Engineer: This site offers a strand edge lined with greasy side chains, so a binder has to satisfy backbone hydrogen bonds while fitting a nonpolar surface. The target is the DUF374 domain-containing protein from Elusimicrobiota bacterium.

Target sequence: MTPGPVAAAAVPLSSRLLSLLIYLYMRLVYATVRLVTPPPPKEFPQSILVHWHHQLAYCICAHRGRRAAALVSRSSDGEFINGALRLLGYETVRGSSSKGAARALILLLRKAEEGFSLAMTPDGPKGPARKAQPGALYLAQKTGLPILPISCATAWRIVFNSWDRFNFPLPFSRAAIVYGEPLKVAPGDDLESAARELESRLDGACAEAERLLGAGR

Starting minibinder, 70 residues: EEEEEEDDEYVIIEYDYNEDNGNPTVTLKFSSSASLSQILFALFLAHLMAYFLRKSKTKARIFIKFKKKN

Computed backbone of the complex, before any changes:
């Protein structure tokens, strides 16, 4: 039985507690890491913030406190992340991996019109890893907002044996936050070509983050 | 005989020195049937292993089997 709108509306107490624990853990990680790169700017121009799914945990914590709306799947894992994102101050838009995907994009367009930045993982929630799905490119094209590619890496992490090799960051780690060149998608641009360019910029940011963490030891 | 099947609930925690960047990597593997509490327990053990072995250029593995009741 797949959770539906009723389950999303009536979040169980255990789910709220887990969201709080995830939030507190992520704040501990953020408070204890040693950044080898400049800290994130306090403010960004309105943009579409994107990062690969495997770096979600540190990225959402590192960029908290901004006026942003994040896309979150309706899965049971999404319930925990939704709670943590809201505790971090994000607005959230819930979307499924089925016919509801178009509706989620419409809701994100409304958030952009209200002045929110958007936050997305272009390869999530089901992968394949590091393959950008068209949603973020579509939003960039429709809104005119630039896509800001981001990599947020901690040198020390627990890696889950999952489709994305999800990174669970460890406290007291060295960390790097790298921004790729912002990407604009003009009206009429081919979204598939833009997706390949986005992948290149995200992978480049990830490679640079790992290089900085390796060089800094 | 059923106790030998893949229905068992398990987690595996592997510590490995990451030769590519010189940092340790901890990998958490779990069966699809593993419960949330088992995964959280494994995460706790993974933290202990990471911090206890953090300077070691070694490999270590913990395998935990939660035998399914018949």
């Amino acid at each position: 039985m797949t959770p539906g709108p009723v389950a999303a509306a009536a979040v169980p107490l255990s789910s709220r507690l887990l969201s709080l624990l995830i939030y507190l853990y992520m704040r501990l990680v953020y408070a204890t890491v040693r950044l080898v790169t400049p800290p994130p700017p306090k403010e960004f121009p309105q943009s579409i913030l994107v990062h690969w799914h495997h770096q979600l945990a540190y990225c959402i914590c590192a960029h908290r406190g901004r006026r942003a709306a994040a896309l979150v799947s309706r899965s049971s894992d999404g319930e925990f992340i939704n709670g943590a994102l809201r505790l971090l101050g994000y607005e959230t838009v819930r979307g499924s991996s089925s016919k509801g995907a178009a509706r989620a994009l419409i809701l994100l367009l409304r958030k952009a019109e209200e002045g929110f930045s958007l936050a997305m993982t272009p390869d999530g929630p089901k992968g394949p890893a590091r393959k950008a799905q068209p949603g973020a490119l579509y939003l960039a094209q429709k809104t005119g907002l630039p896509i800001l590619p981001i990599s947020c890496a901690t040198a020390w992490r627990i890696v889950f044996n999952s489709w994305d090799r999800f990174n669970f960051p460890l406290p007291f780690s060295r960390a790097a936050i790298v921004y790729g060149e912002p990407l604009k998608v003009a009206p009429g641009d081919d979204l598939e070509s833009a997706a390949r360019e986005l992948e290149s910029r995200l992978d480049g940011a990830c490679a640079e983050a790992e290089r900085l963490l390796g060089a800094g030891r | 005989e059923e106790e030998e099947e893949e229905d068992d609930e398990y987690v595996i925690i592997e510590y490995d020195y990451n030769e590519d960047n010189g940092n340790p990597t901890v990998t958490l593997k779990f069966s699809s049937s593993a419960s949330l509490s088992q995964i959280l327990f494994a995460l706790f053990l993974a933290h202990l292993m990471a911090y206890f072995l953090r300077k070691s250029k070694t490999k270590a593995r913990i395998f935990i089997k939660f035998k399914k009741k018949n």

How do they meet?

Analyst: The binder's second strand pairs with the target's strand around Val159, while its helix lies against target Ile158, Phe160 and Phe168. All structures and outcomes here are predicted, not measured. Each round is compared with the reference, the best design so far.

Engineer: What does Ala50Lys do in the binder's helix?

Analyst: It ranks far worse. Alanine only grazes target Leu170, and with lysine there is no reliable binding arrangement. A long, charged chain probably fits poorly beside that nonpolar residue.

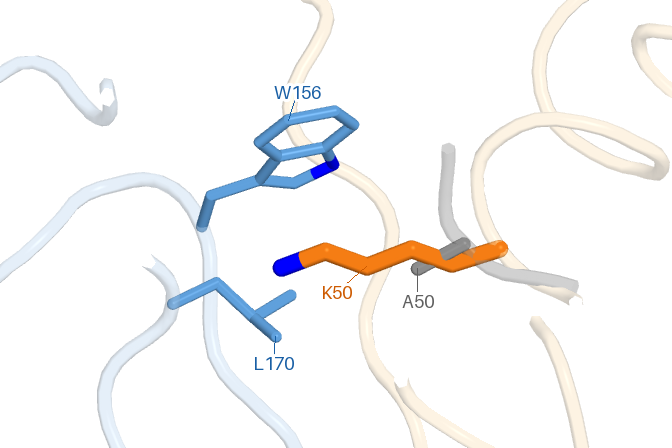
Ala50Lys overlaid on the reference pose near target Trp156 and Leu170, with the old side chain gray, the new one orange and target residues blue. Dashes in these pictures mark polar contacts in a single prediction; the text goes by what most predictions agree on, which may be fewer bonds.

Engineer: And Val26Leu, on the binder's pairing strand?

Analyst: The modelled interaction gets much weaker. Valine rests against target Ile158 and makes backbone hydrogen bonds with Val159, whereas the leucine variant cannot be placed with confidence. Both are greasy, so shape is the likely issue: leucine branches farther from the backbone.

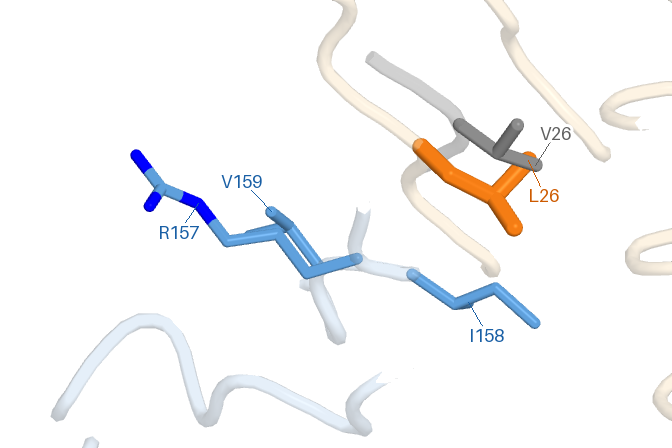
Val26Leu overlaid on the reference pose, with target Arg157, Ile158 and Val159.

Engineer: What about Val26Ile?

Analyst: That ranks better and becomes the reference. The contacts with target Ile158 and Val159 are the same, so they don't explain the gain. Isoleucine keeps valine's branch at the beta carbon, which suits strands, and its extra carbon may fill the space more fully.

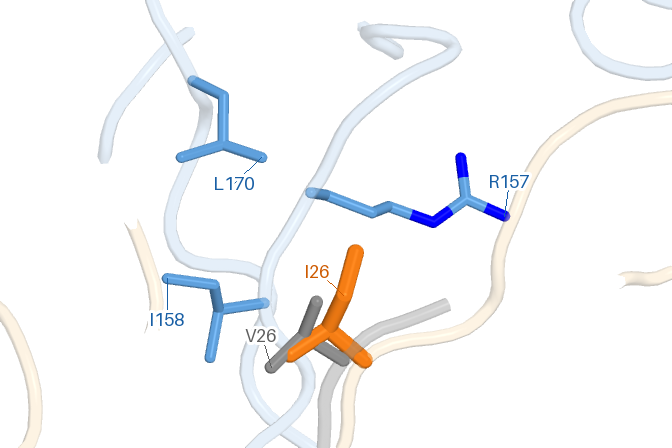
Val26Ile with target Arg157, Ile158 and Leu170.

Engineer: How does Asn21Arg/Ile26Thr/His47Lys fare, spanning the binder's loop, strand and helix?

Analyst: The predicted effect is strongly negative, and no dependable complex emerges. In the reference, Asn21 has no lasting contact, Ile26 lies on target Ile158, and His47 hydrogen-bonds to target Tyr25 while touching Phe168 and Leu170. Added polarity at 26 or the loss of the ring at 47 could each hurt, but this round cannot separate the three replacements.

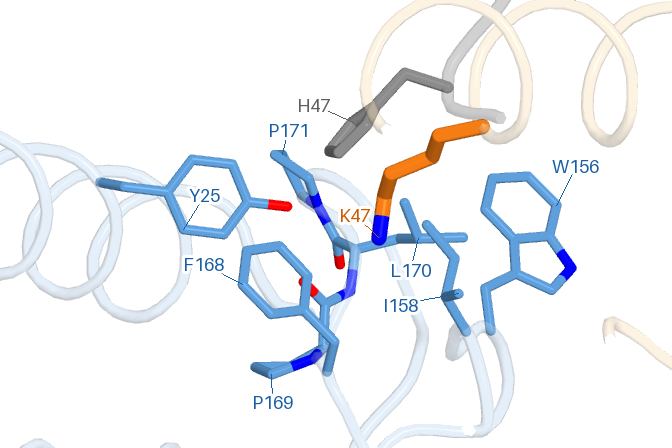
His47Lys overlaid on the reference pose, with target residues including Tyr25, Phe168 and Leu170.

Engineer: What happens with Asn21Thr/Asn23Ile/Thr25Ile, where the binder's loop enters the pairing strand?

Analyst: The modelled interaction gets stronger, and all three replacements enter the reference. Thr21 reaches target Gly214, which asparagine did not. Ile23 sits on target Ala155 as Asn23 did, but offers a nonpolar surface. Binder position 25 has no consistent contact before or after. Better nonpolar packing is plausible, though no single replacement can take the credit.

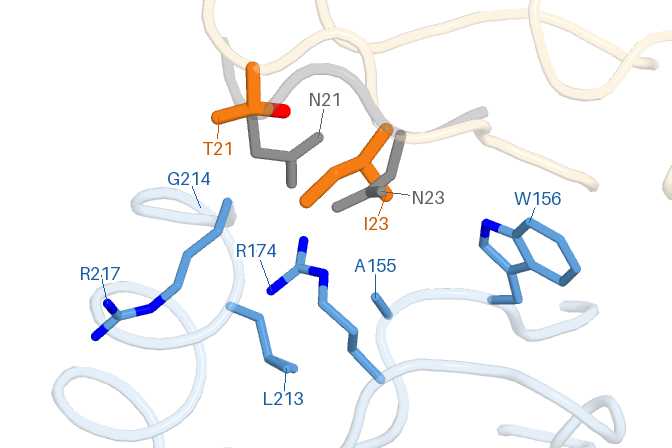
Asn21Thr and Asn23Ile with target residues including Ala155, Leu213 and Gly214.

Engineer: Does Tyr10Glu, on the binder's first strand, matter?

Analyst: It ranks worse. Neither residue keeps contact with the target, and binder Leu28 even gains packing on target Ile158, so the contacts leave this unexplained. Glutamate may support the binder's own sheet less well.

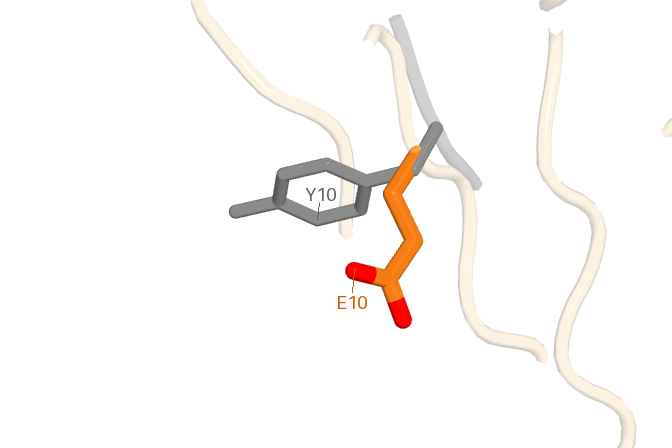
Tyr10Glu, with no target residue close enough to draw.

Engineer: What does Ile23Lys bring to the pairing strand?

Analyst: A large negative predicted effect. Isoleucine covers target Ala155, but with lysine the binder finds no convincing placement. Since neutral asparagine was tolerated here, the charge or length is a likelier problem than polarity alone.

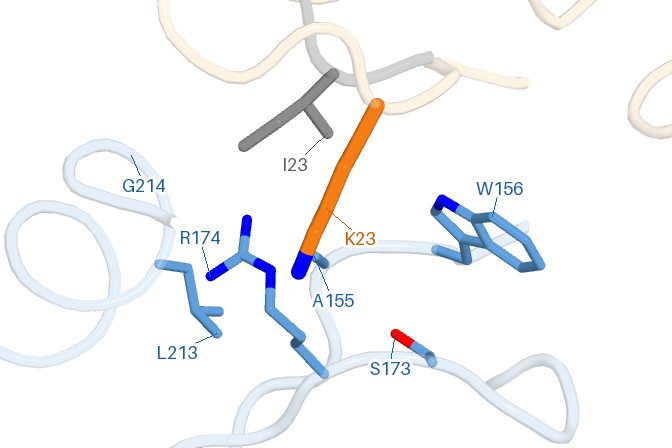
Ile23Lys overlaid on the reference pose, with target residues including Ala155, Trp156 and Leu213.

Engineer: And Ile26Leu in the current reference?

Analyst: This ranks far worse. Leucine retains the packing on target Ile158 and the backbone bonds to Val159, and binder Leu28 also reaches Ile158, so lost contacts are not the explanation. Leucine has now trailed both valine and isoleucine, suggesting a preference for a nonpolar, beta-branched shape.

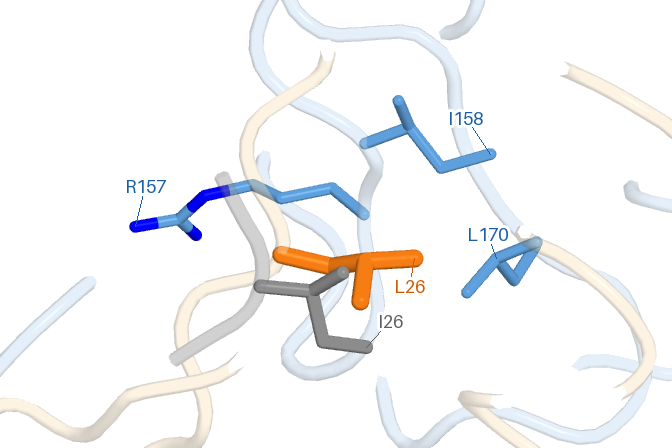
Ile26Leu with target Arg157, Ile158 and Leu170.

Engineer: How about Ile23Ala/Leu28Met/Arg54Met, two in the pairing strand and one in the loop after the helix?

Analyst: The modelled interaction gets weaker. Ala23 loses the contact with target Ala155. Met28 keeps leucine's packing on target Phe160 and backbone bonds to Val159 and Asn161, and adds Ile158, which binder Leu43 stops touching. Met54 stays on target Trp156, like the arginine. The lost packing may be the cost, but the replacements are not isolated.

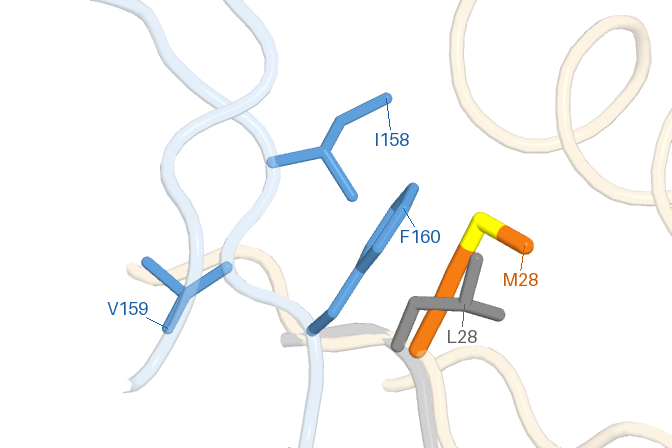
Leu28Met with target Ile158, Val159 and Phe160.

Engineer: What comes of His47Tyr in the binder's helix?

Analyst: The design ranks far worse. Histidine hydrogen-bonds to target Tyr25 and nestles against it, Phe168 and Leu170, while the tyrosine variant has no trustworthy pose. Tyrosine is also a ring that can hydrogen-bond, but it is probably too long for this space.

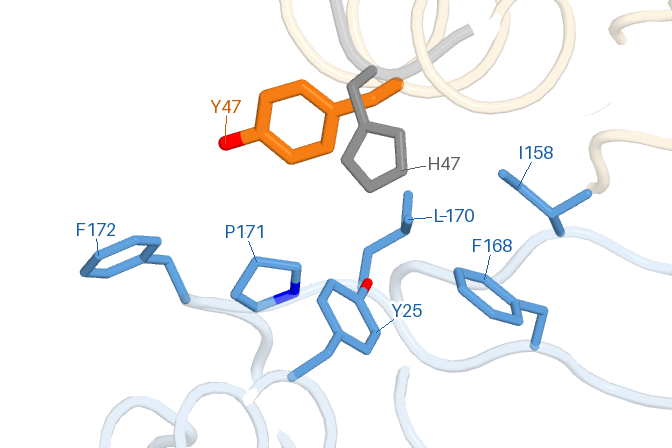
His47Tyr overlaid on the reference pose, with target residues including Tyr25, Phe168 and Leu170.

Engineer: And its neighbor, with Ala46Glu?

Analyst: The predicted effect is sharply negative. Alanine's methyl group sits against target Ile158, and with glutamate the docking becomes uncertain. The larger side chain would likely crowd that spot and bury a charge without a partner.

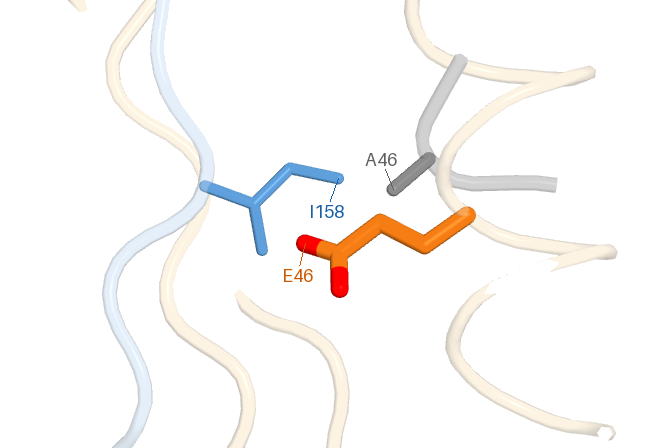
Ala46Glu overlaid on the reference pose, with target Ile158.

Engineer: What does Phe30Asn do at the far end of the pairing strand?

Analyst: It makes the modelled interaction much weaker, leaving no well-defined complex. Phe30 packs against target Phe160 and has a backbone hydrogen bond with Asn161. A small amide presumably cannot replace the broad nonpolar contact between the rings.

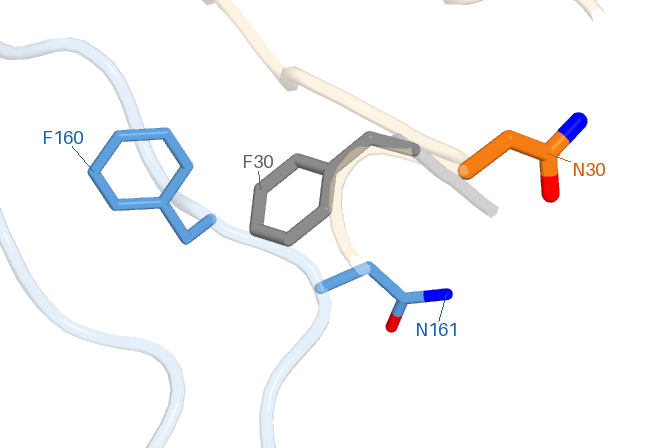
Phe30Asn overlaid on the reference pose, with target Phe160 and Asn161.

Engineer: What about Pro24Met, near the start of that strand?

Analyst: It ranks far better and is the new reference. Methionine keeps proline's packing on target Trp156 and adds backbone hydrogen bonds with Ala155 and Arg157. Nearby, binder Thr21 gains a backbone hydrogen bond with target Arg174, binder Gly22 gains one with Trp156, and binder Ile23 reaches target Leu213. Proline has no backbone NH to donate, so removing it probably lets the pairing extend. How much methionine's own side chain adds is unclear.

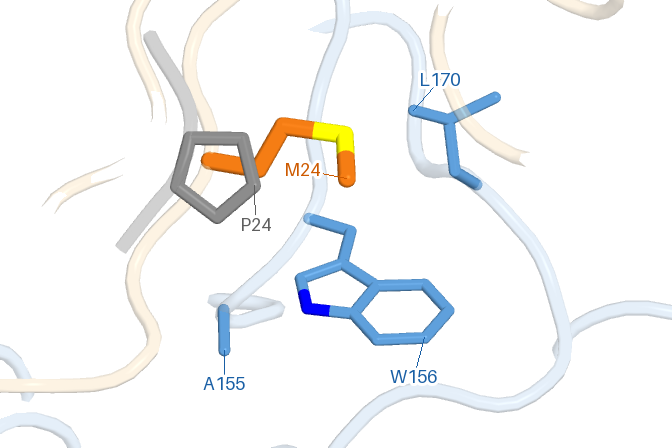
Pro24Met with target Ala155, Trp156 and Leu170.

Engineer: How does Thr21Ser compare in the binder's loop?

Analyst: It ranks about the same, so threonine stays. Serine preserves the backbone bond with target Arg174 and the contact with Gly214, while binder Ala50 settles onto target Leu170. Threonine's methyl group seems dispensable.

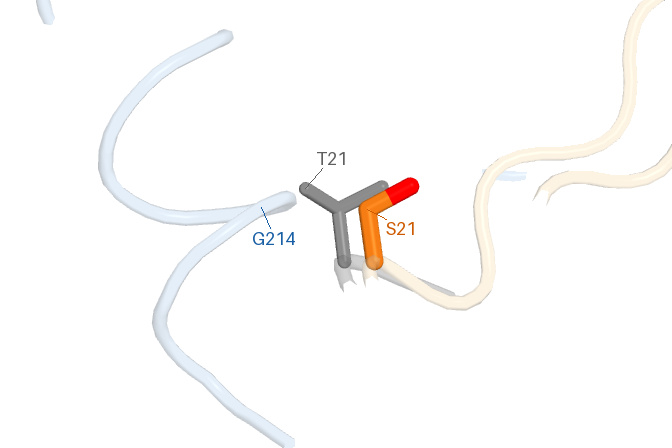
Thr21Ser with target Gly214.

Engineer: And Ile25Glu on the binder's pairing strand?

Analyst: The predicted effect is neutral, and the reference stands. Isoleucine by now packs on target Arg157 and Val159; glutamate does too, and forms a salt bridge with Arg157. Binder Gly22 gains a backbone bond with target Arg174 and binder Ala50 meets Leu170, but binder Ile23 loses Leu213. These changes may cancel, or the salt bridge may barely repay the cost of shedding water.

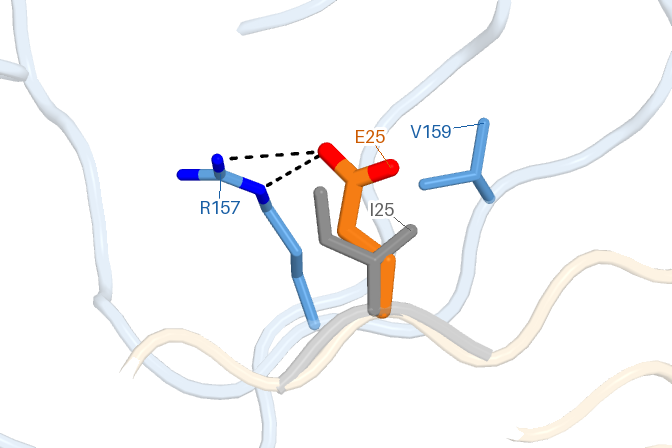
Ile25Glu with target Arg157 and Val159.

Engineer: What does Arg54Lys change, after the binder's helix?

Analyst: The modelled interaction is essentially unchanged, so arginine remains. Both residues lie against target Trp156, and binder Tyr51 picks up contact with target Leu170. Either long, positive side chain appears able to cover the indole ring.

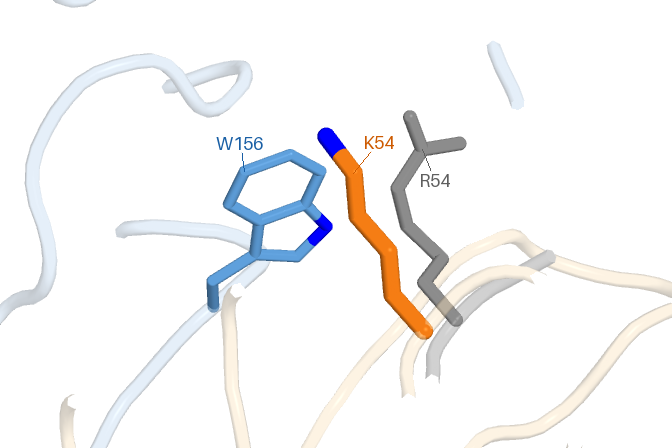
Arg54Lys with target Trp156.

Engineer: And Tyr17Met, on the binder's first strand?

Analyst: It ranks level with the reference and is not kept. Either residue only brushes target Trp156, which suggests a peripheral position. Binder Ala50 gains contact with target Leu170, without evident benefit.

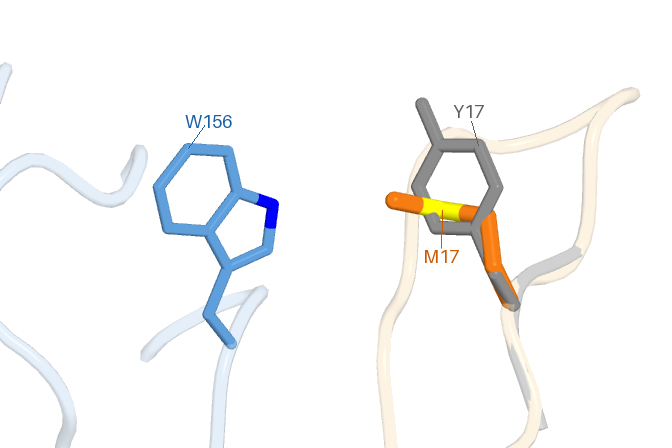
Tyr17Met with target Trp156.

Engineer: What about Thr27Val, midway along the pairing strand?

Analyst: The predicted effect is negligible, and threonine is retained. These similarly shaped residues both just skim target Val159 and Arg165, so trading a hydroxyl for a methyl probably has little to act on.

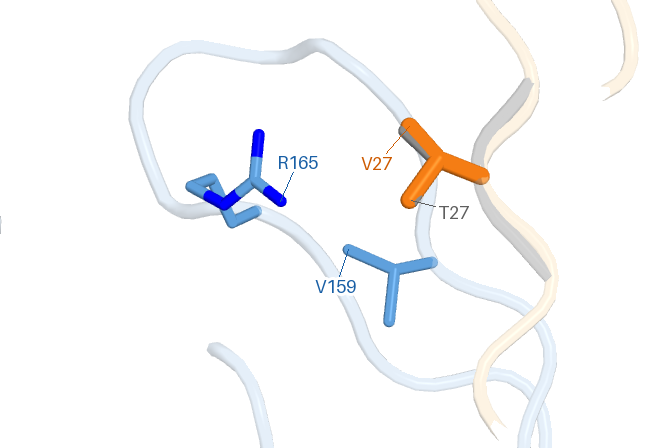
Thr27Val with target Val159 and Arg165.

Engineer: Which design is best overall?

Analyst: The one carrying Asn21Thr/Asn23Ile/Pro24Met/Thr25Ile/Val26Ile. It ranks far better than the start, and its interface is confidently predicted.

Final sequence: EEEEEEDDEYVIIEYDYNEDTGIMIITLKFSSSASLSQILFALFLAHLMAYFLRKSKTKARIFIKFKKKN

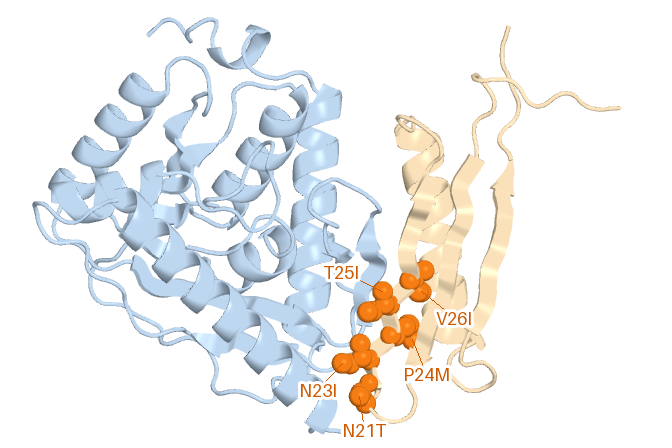
The whole final complex, with the target pale blue, the binder pale orange and side chains that differ from the start as orange spheres.

Engineer: So what does this target want from a binder?

Analyst: The predictions favor an uninterrupted strand, with binder positions 24, 26 and 28 pairing along the target's backbone from Ala155 to Asn161. On that strand they favor methionine over proline at 24, isoleucine at 26 against target Ile158, and leucine at 28 and phenylalanine at 30 against target Phe160. Isoleucine suits position 23, beside target Ala155 and Leu213.

In the binder's helix, the favored design keeps small alanines at 46 and 50, and histidine at 47 to meet target Tyr25. Ile39, Leu43 and Tyr51 add packing, though none was varied. There is more freedom at binder positions 17, 21, 25, 27 and 54, where the single replacements tried on the best design are neutral.

The predictions argue against lysine at 23 or 50, glutamate at 46, leucine at 26, tyrosine at 47 and asparagine at 30, and against glutamate at 10 even though it lies away from the target. Backbone pairing and closely fitted, mostly nonpolar side chains appear to carry this interface.